The target was an Ecp2 effector domain-containing protein from the Colletotrichum acutatum species complex, a group of plant-pathogenic fungi. Its site combined helices, strands and loops, with aromatic side chains lying among charged ones.

The target sequence was: MHLSLSIVAALAATSAAFRIPEGATDGTYLAYYDESGNEVHVKDPNPITVAGLASTDTQARAVKRPGLSRARRSPAPSELFERAATVWCGCGNFLNSIDCDRVVQQIKNEINAAGGQSDVGAGLAWYKISGNVVAFLCGRGPGSGRISEASFAAGLSTITSACGYYVAGTIENGNLDIGYMNNDPSVWFCERARWSTKHEC

The starting design, an 80-residue helical minibinder, was: MKELLEIISKYVTEEELKEFKEKYGIGALYAFVNRQALDIAIELIKKYGFNPEDFSEKDIEEIMREIKEKLLELVEEDEQ

The two are predicted to dock like this:
């Protein structure tokens, strides 16, 4: 192996994806990589700061780049349509209904408290823990992803239609991956669903 | 190889990575690169006829590491 020291240092410092911290308690979290490549999780950021952090230096800078344009990626039109509405299902991974309903409502309330819309910057993950369920909004980049209470609800309704009630799932819509899963620190939360081949249950 | 570079070009260019780093900082670049590398890894696995679900997180992580190395080399080479 003949990698330069700078490449080796970057690889060693950067995890491949975000995981829920072991022992994480209920609350709202923001995940990102710092300048050294360390995975950082901030618990209970100010709700306006969560939306504002998405619009601050990191989110504001990410917004200035063109979004994930399907034309720039050059897939066929039918592939664009399918990928724009893609749902990945964790079939058989059932969620506690009380925890799931609670965390979903809490995210809706936080979006509403932020003025009805929030942006999630590229490279950030906004997630909320309520008991055994984690709901997340992950900024895929290159631009920020916008979320409203209505679009969050619509995304989850699409997951339910494809995967069933209270089944772990993720939907990709533009610059966001939105979904929910069991609170399991042993798996990646934003990225895990994307290698599923199950789009229905 | 040629097939990997063709797939990478569907997702990002060298110029986009450099502009991203300059505008948003290296932490955001790491997250962006990780997510592009995952999509590229999944496309490669499917292209060669494998099912991504047959791969562990560790297997995917190793494939991603090779892709991430290539992507980060593009940014690092421009530091001359």
């Amino acid at each position: 192996m003949h990698l330069s020291l700078s490449i080796v240092a970057a690889l060693a410092a950067t995890s491949a994806a975000f995981r829920i911290p072991e022992g994480a308690t209920d609350g709202t979290y923001l995940a990102y990589y710092d300048e050294s490549g360390n995975e950082v999780h901030v618990k209970d950021p100010n709700p306006i700061t969560v939306a504002g952090l998405a619009s601050t230096d990191t989110q504001a800078r990410a917004v200035k780049r063109p979004g994930l344009s399907r034309a720039r990626r050059s897939p066929a039109p039918s592939e664009l349509f399918e990928r724009a509405a893609t749902v990945w299902c964790g079939c058989g991974n059932f969620l506690n209904s009380i925890d799931c309903d609670r965390v979903v409502q809490q995210i809706k309330n936080e979006i509403n408290a932020a003025g009805g819309q929030s942006d999630v910057g590229a490279g950030l993950a906004w997630y909320k823990i309520s008991g055994n369920v984690v709901a997340f909004l992950c900024g895929r980049g290159p631009g920020s992803g916008r979320i409203s209470e209505a679009s969050f609800a619509a995304g989850l309704s699409t997951i339910t239609s494809a995967c069933g009630y209270y089944v772990a799932g993720t939907i990709e819509n533009g610059n966001l991956d939105i979904g929910y899963m069991n609170n399991d620190p042993s798996v990646w939360f934003c990225e895990r669903a994307r290698w599923s081949t199950k789009h229905e249950c | 190889m040629k097939e990997l570079l063709e797939i990478i070009s569907k997702y990002v260019t060298e110029e986009e990575l450099k502009e991203f780093k300059e505008k948003y900082g290296i932490g955001a670049l790491y997250a962006f690169v990780n997510r592009q590398a995952l999509d590229i890894a999944i496309e490669l696995i499917k292209k060669y006829g494998f099912n991504p679900e047959d791969f562990s997180e560790k297997d995917i992580e190793e494939i991603m590491r090779e892709i991430k190395e290539k992507l980060l080399e593009l940014v690092e080479e421009d530091e001359q």

Binding was never measured; all structures and outcomes here came from a prediction model. Each step made one replacement in the binder and was compared with the running best, initially the starting design.

The first step, N34S in helix 3, was predicted to impair binding. The asparagine had hydrogen-bonded to target Y33 and to the backbone of S15 and A16. With serine, the binder could not be placed reliably, possibly because the shorter side chain could not bridge those partners.

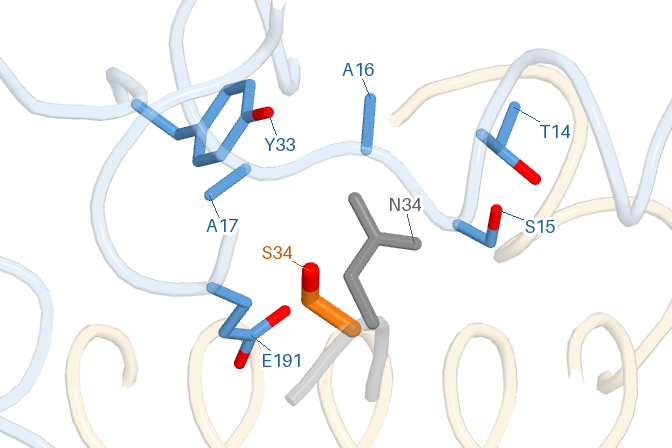
N34S is shown near target S15, A16 and Y33, with the old side chain gray, the new one orange and target residues blue. Dashes in these pictures mark polar contacts in a single prediction; the text counts only contacts that most of the models share.

Y11W, in helix 1, left predicted binding about the same. The tyrosine had only grazed target R72. Tryptophan made a backbone hydrogen bond to target R73, and binder E69 gained contact with target A12, but these additions brought no clear advantage, and tyrosine stayed.

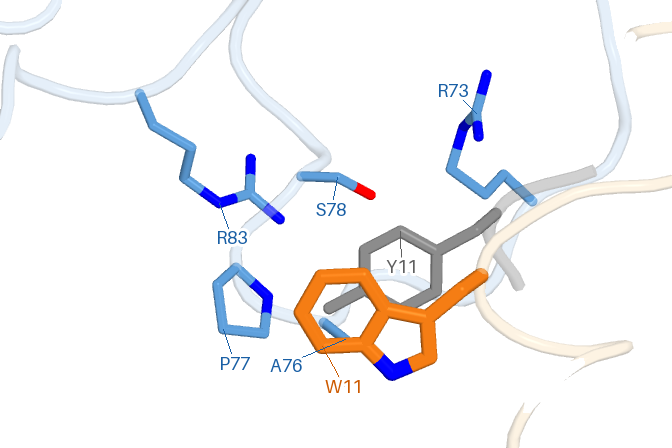
Y11W is shown with target R73, P77 and R83.

Next came G27I in helix 3, which underperformed in silico. Glycine had lightly touched target Y33 and D34, while isoleucine brushed Y33, L53, G123 and L124. The binder shifted and picked up contacts elsewhere, but its A31 lost target Y33 and its N34 lost the hydrogen bond to target S15. Making room for a side chain seemed to displace useful interactions.

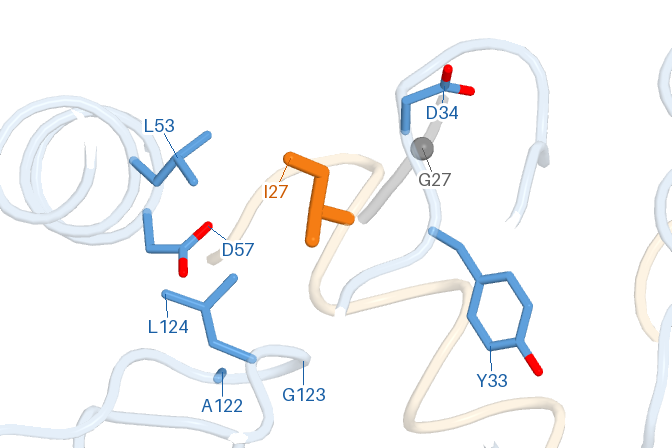
G27I appears among target Y33, D34, G123 and L124.

Reversing a loop charge with E53K was predicted to diminish binding. Glutamate had formed hydrogen bonds with target S196 and T197 and a salt bridge with K198. Lysine gave these up and put a positive charge beside K198. A new hydrogen bond from binder K68 to the backbone of target S15 apparently could not compensate.

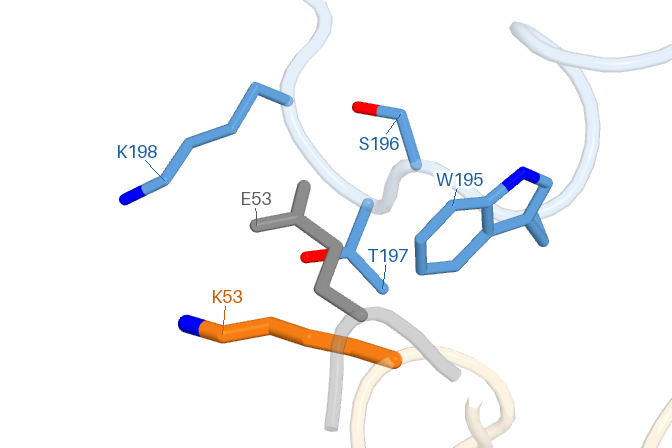
E53K is drawn beside target S196, T197 and K198.

With G27F, the design was expected to be a much weaker binder. Where glycine had sat at the edge of target Y33 and D34, phenylalanine yielded no trustworthy arrangement of the complex. Together with the isoleucine result, this suggested that the position had little room for bulk.

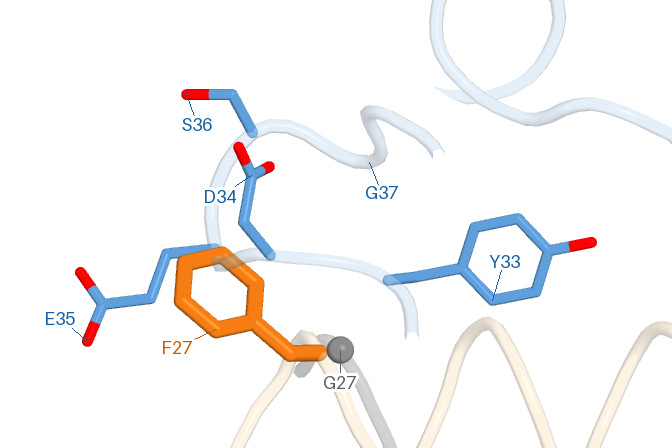
The G27F variant is laid onto the earlier design's pose, near target Y33, D34 and E35.

K10E, in helix 1, made no appreciable difference in silico and was not kept. Lysine had scarcely reached target R73, and glutamate found no lasting partner. An opposite charge probably offered little so far out on the rim.

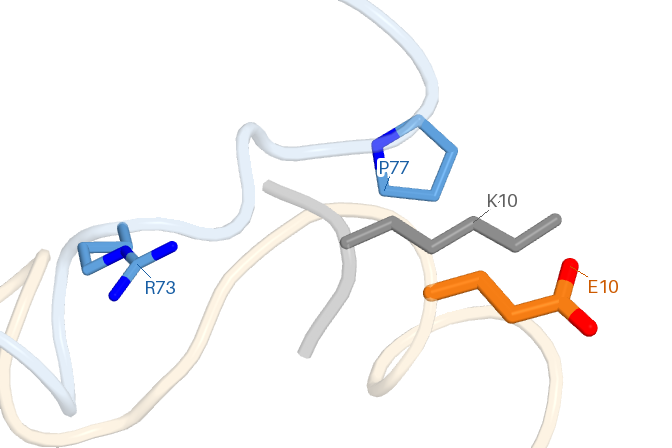
K10E is shown with target R73 and P77.

In helix 4, E61W was predicted to impair binding. Glutamate had rested against target A16 and W188, whereas the tryptophan variant had no dependable placement. The large ring may have been too much for that space, even with an aromatic neighbor on offer.

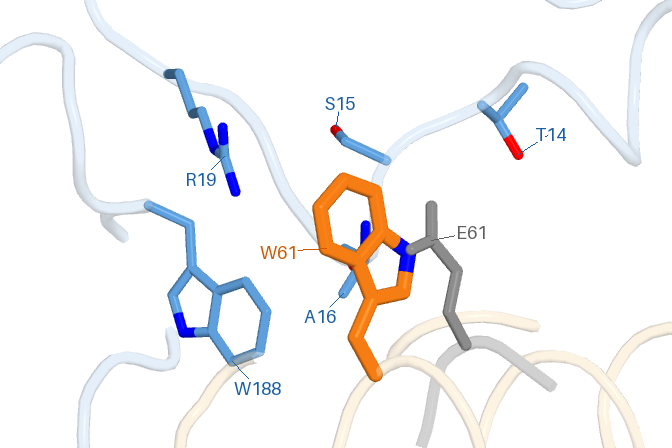
E61W appears beside target A16, R19 and W188.

L38F, in helix 3, outperformed the running best in silico. Leucine had lain against target E191 and R194. Phenylalanine kept both contacts and also reached W188 and W195, so its broad nonpolar ring plausibly filled this tryptophan-lined patch more completely. The replacement was carried forward.

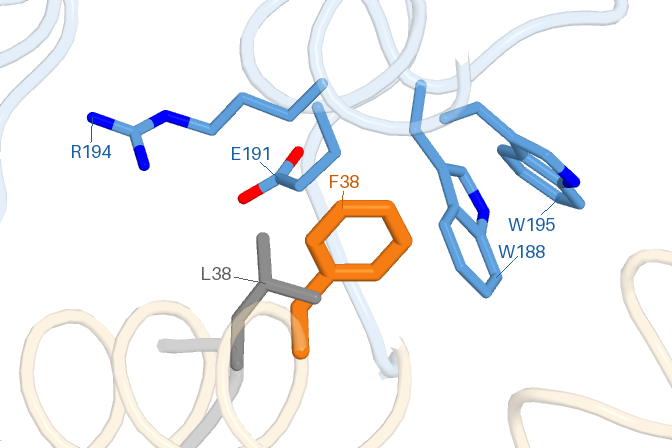
L38F is drawn among target W188, E191, R194 and W195.

On that background, A31L in the same helix was predicted to diminish binding sharply. Alanine's methyl group had nestled against target Y33 and G123. Leucine left the binder's placement uncertain, most likely because the gap was too tight for a larger, branched side chain.

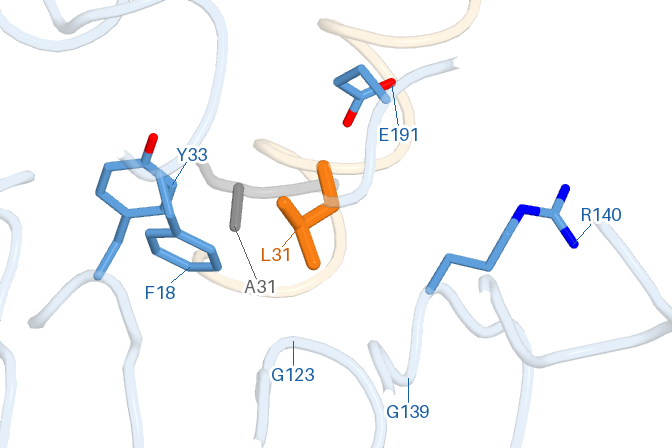
A31L is shown near target F18, Y33 and G123.

F38P underperformed by a wide margin in silico. The phenylalanine had touched target W188, E191, R194 and W195, and with proline no convincing complex emerged. Proline removed the aromatic ring and also lacks the backbone hydrogen-bond donor that a helix uses, so both packing and helix shape may have suffered.

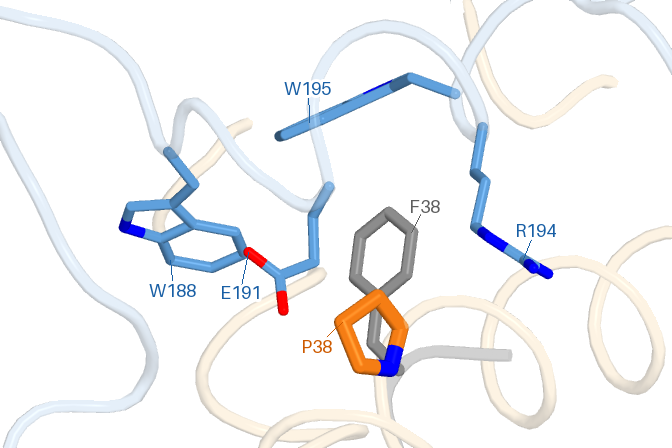
The F38P variant is laid onto the earlier design's pose, beside target W188, E191, R194 and W195.

F38H was expected to give a far weaker binder. Histidine still met target W188 and R194, but no longer E191 or W195. The binder moved, gaining salt bridges elsewhere while its P52 lost a backbone hydrogen bond to target W195. A smaller, more polar ring seemed a poor substitute on this surface.

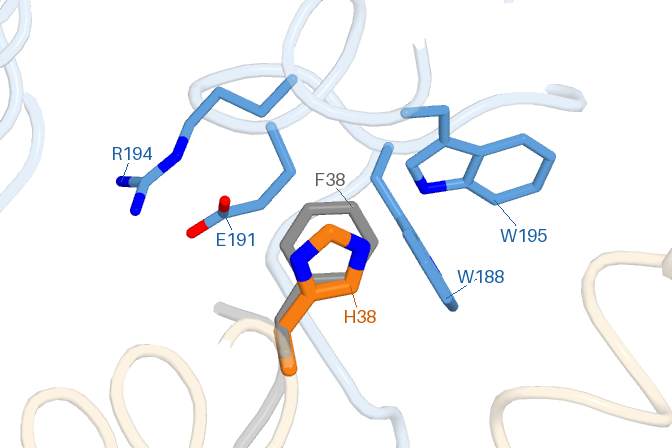
F38H appears with target W188, E191, R194 and W195.

R35F, one helical turn away, was predicted to boost binding greatly. Arginine had hydrogen-bonded to the backbone of target L124 and G139, but it also lay against the like-charged R140. Phenylalanine packed with target F18, R140, C190 and E191. Elsewhere, binder A31 reached target F18, binder E61 formed a salt bridge with target R19, and binder E69 met target L11. Added packing and relief of repulsion probably outweighed the lost hydrogen bonds, and this design became the running best.

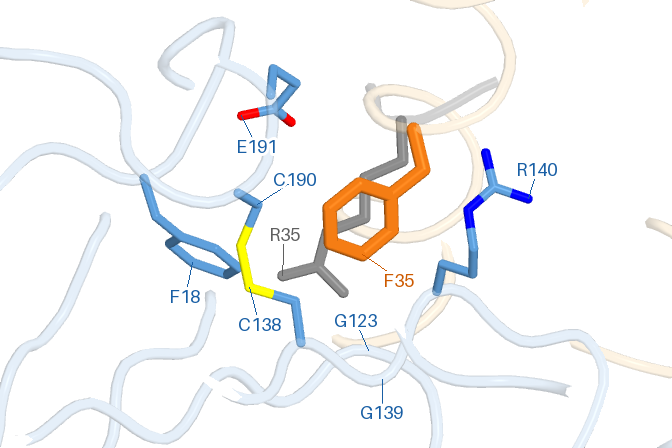
R35F is drawn among target F18, R140, C190 and E191.

Back in helix 1, Y11L underperformed in silico. Tyrosine had no persistent target contact in the running best, and leucine only skimmed target R72. The binder nevertheless shifted, and its E57 lost a hydrogen bond to the backbone of target W188. The local contacts did not explain that movement.

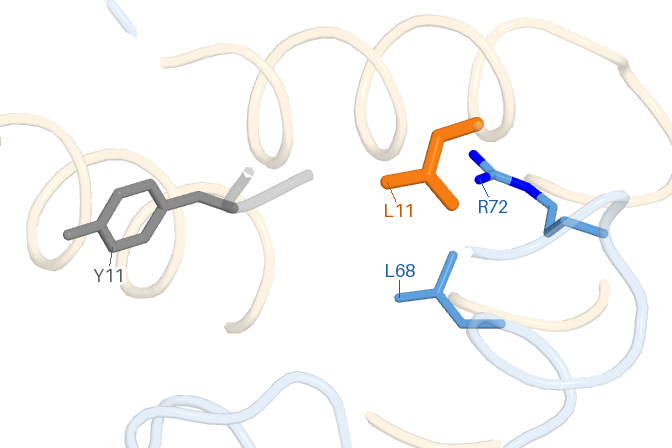
Y11L is shown near target L68 and R72, with the old binder laid onto the new pose.

The next replacement, F38D in helix 3, was predicted to diminish binding severely. Phenylalanine had spanned target W188, E191, R194 and W195, but the aspartate variant could not be positioned with any certainty. A short, charged side chain probably left the tryptophans uncovered and may also have repelled target E191.

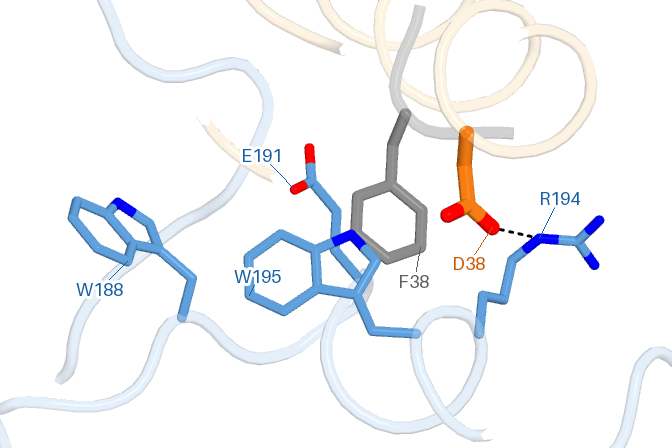
F38D is drawn beside target W188, E191, R194 and W195.

S9L, in helix 1, was predicted to impair binding. Neither serine nor leucine held a contact with the target, so any effect was presumably indirect. As the binder repositioned, its E53 lost a hydrogen bond to target T197 and its E69 came away from target L11.

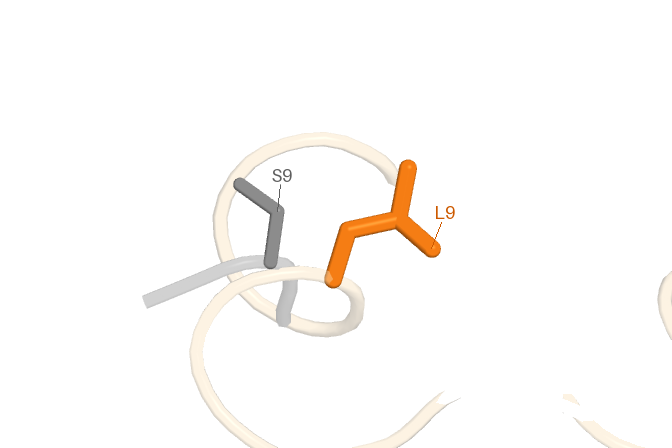
S9L is shown with no target residue close enough to be drawn.

The overall best design therefore carried L38F and R35F. Its interface was modelled with confidence, and it was expected to be a much stronger binder than the start.

Its sequence was: MKELLEIISKYVTEEELKEFKEKYGIGALYAFVNFQAFDIAIELIKKYGFNPEDFSEKDIEEIMREIKEKLLELVEEDEQ

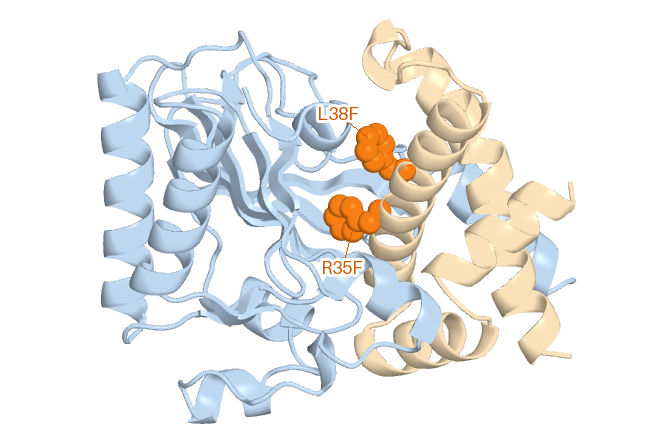
The whole final complex is shown with the target pale blue, the binder pale orange and the side chains from R35F and L38F as orange spheres.

What, then, did this target want from a binder? The predictions favored large, nonpolar aromatic side chains at two positions on helix 3: F35 against target F18 and R140, and F38 against target W188 and W195. Along the same helix, they favored small residues, G27 and A31, and an asparagine at 34 to link target Y33 with the backbone of S15 and A16.

Around that core, they favored glutamate at binder positions 53 and 61, facing target K198 and R19 respectively. Binder D39 and E57 also formed salt bridges, and binder I60 and M64 covered target W188, although no step tested those positions.

The predictions argued against bulk at binder positions 27, 31 and 61, a shortened side chain at 34, positive charge at 35 or 53, and proline or a polar or acidic side chain at 38. Helix 1 offered no computed gain, and leucine at 9 or 11 was disfavored despite hardly meeting the target.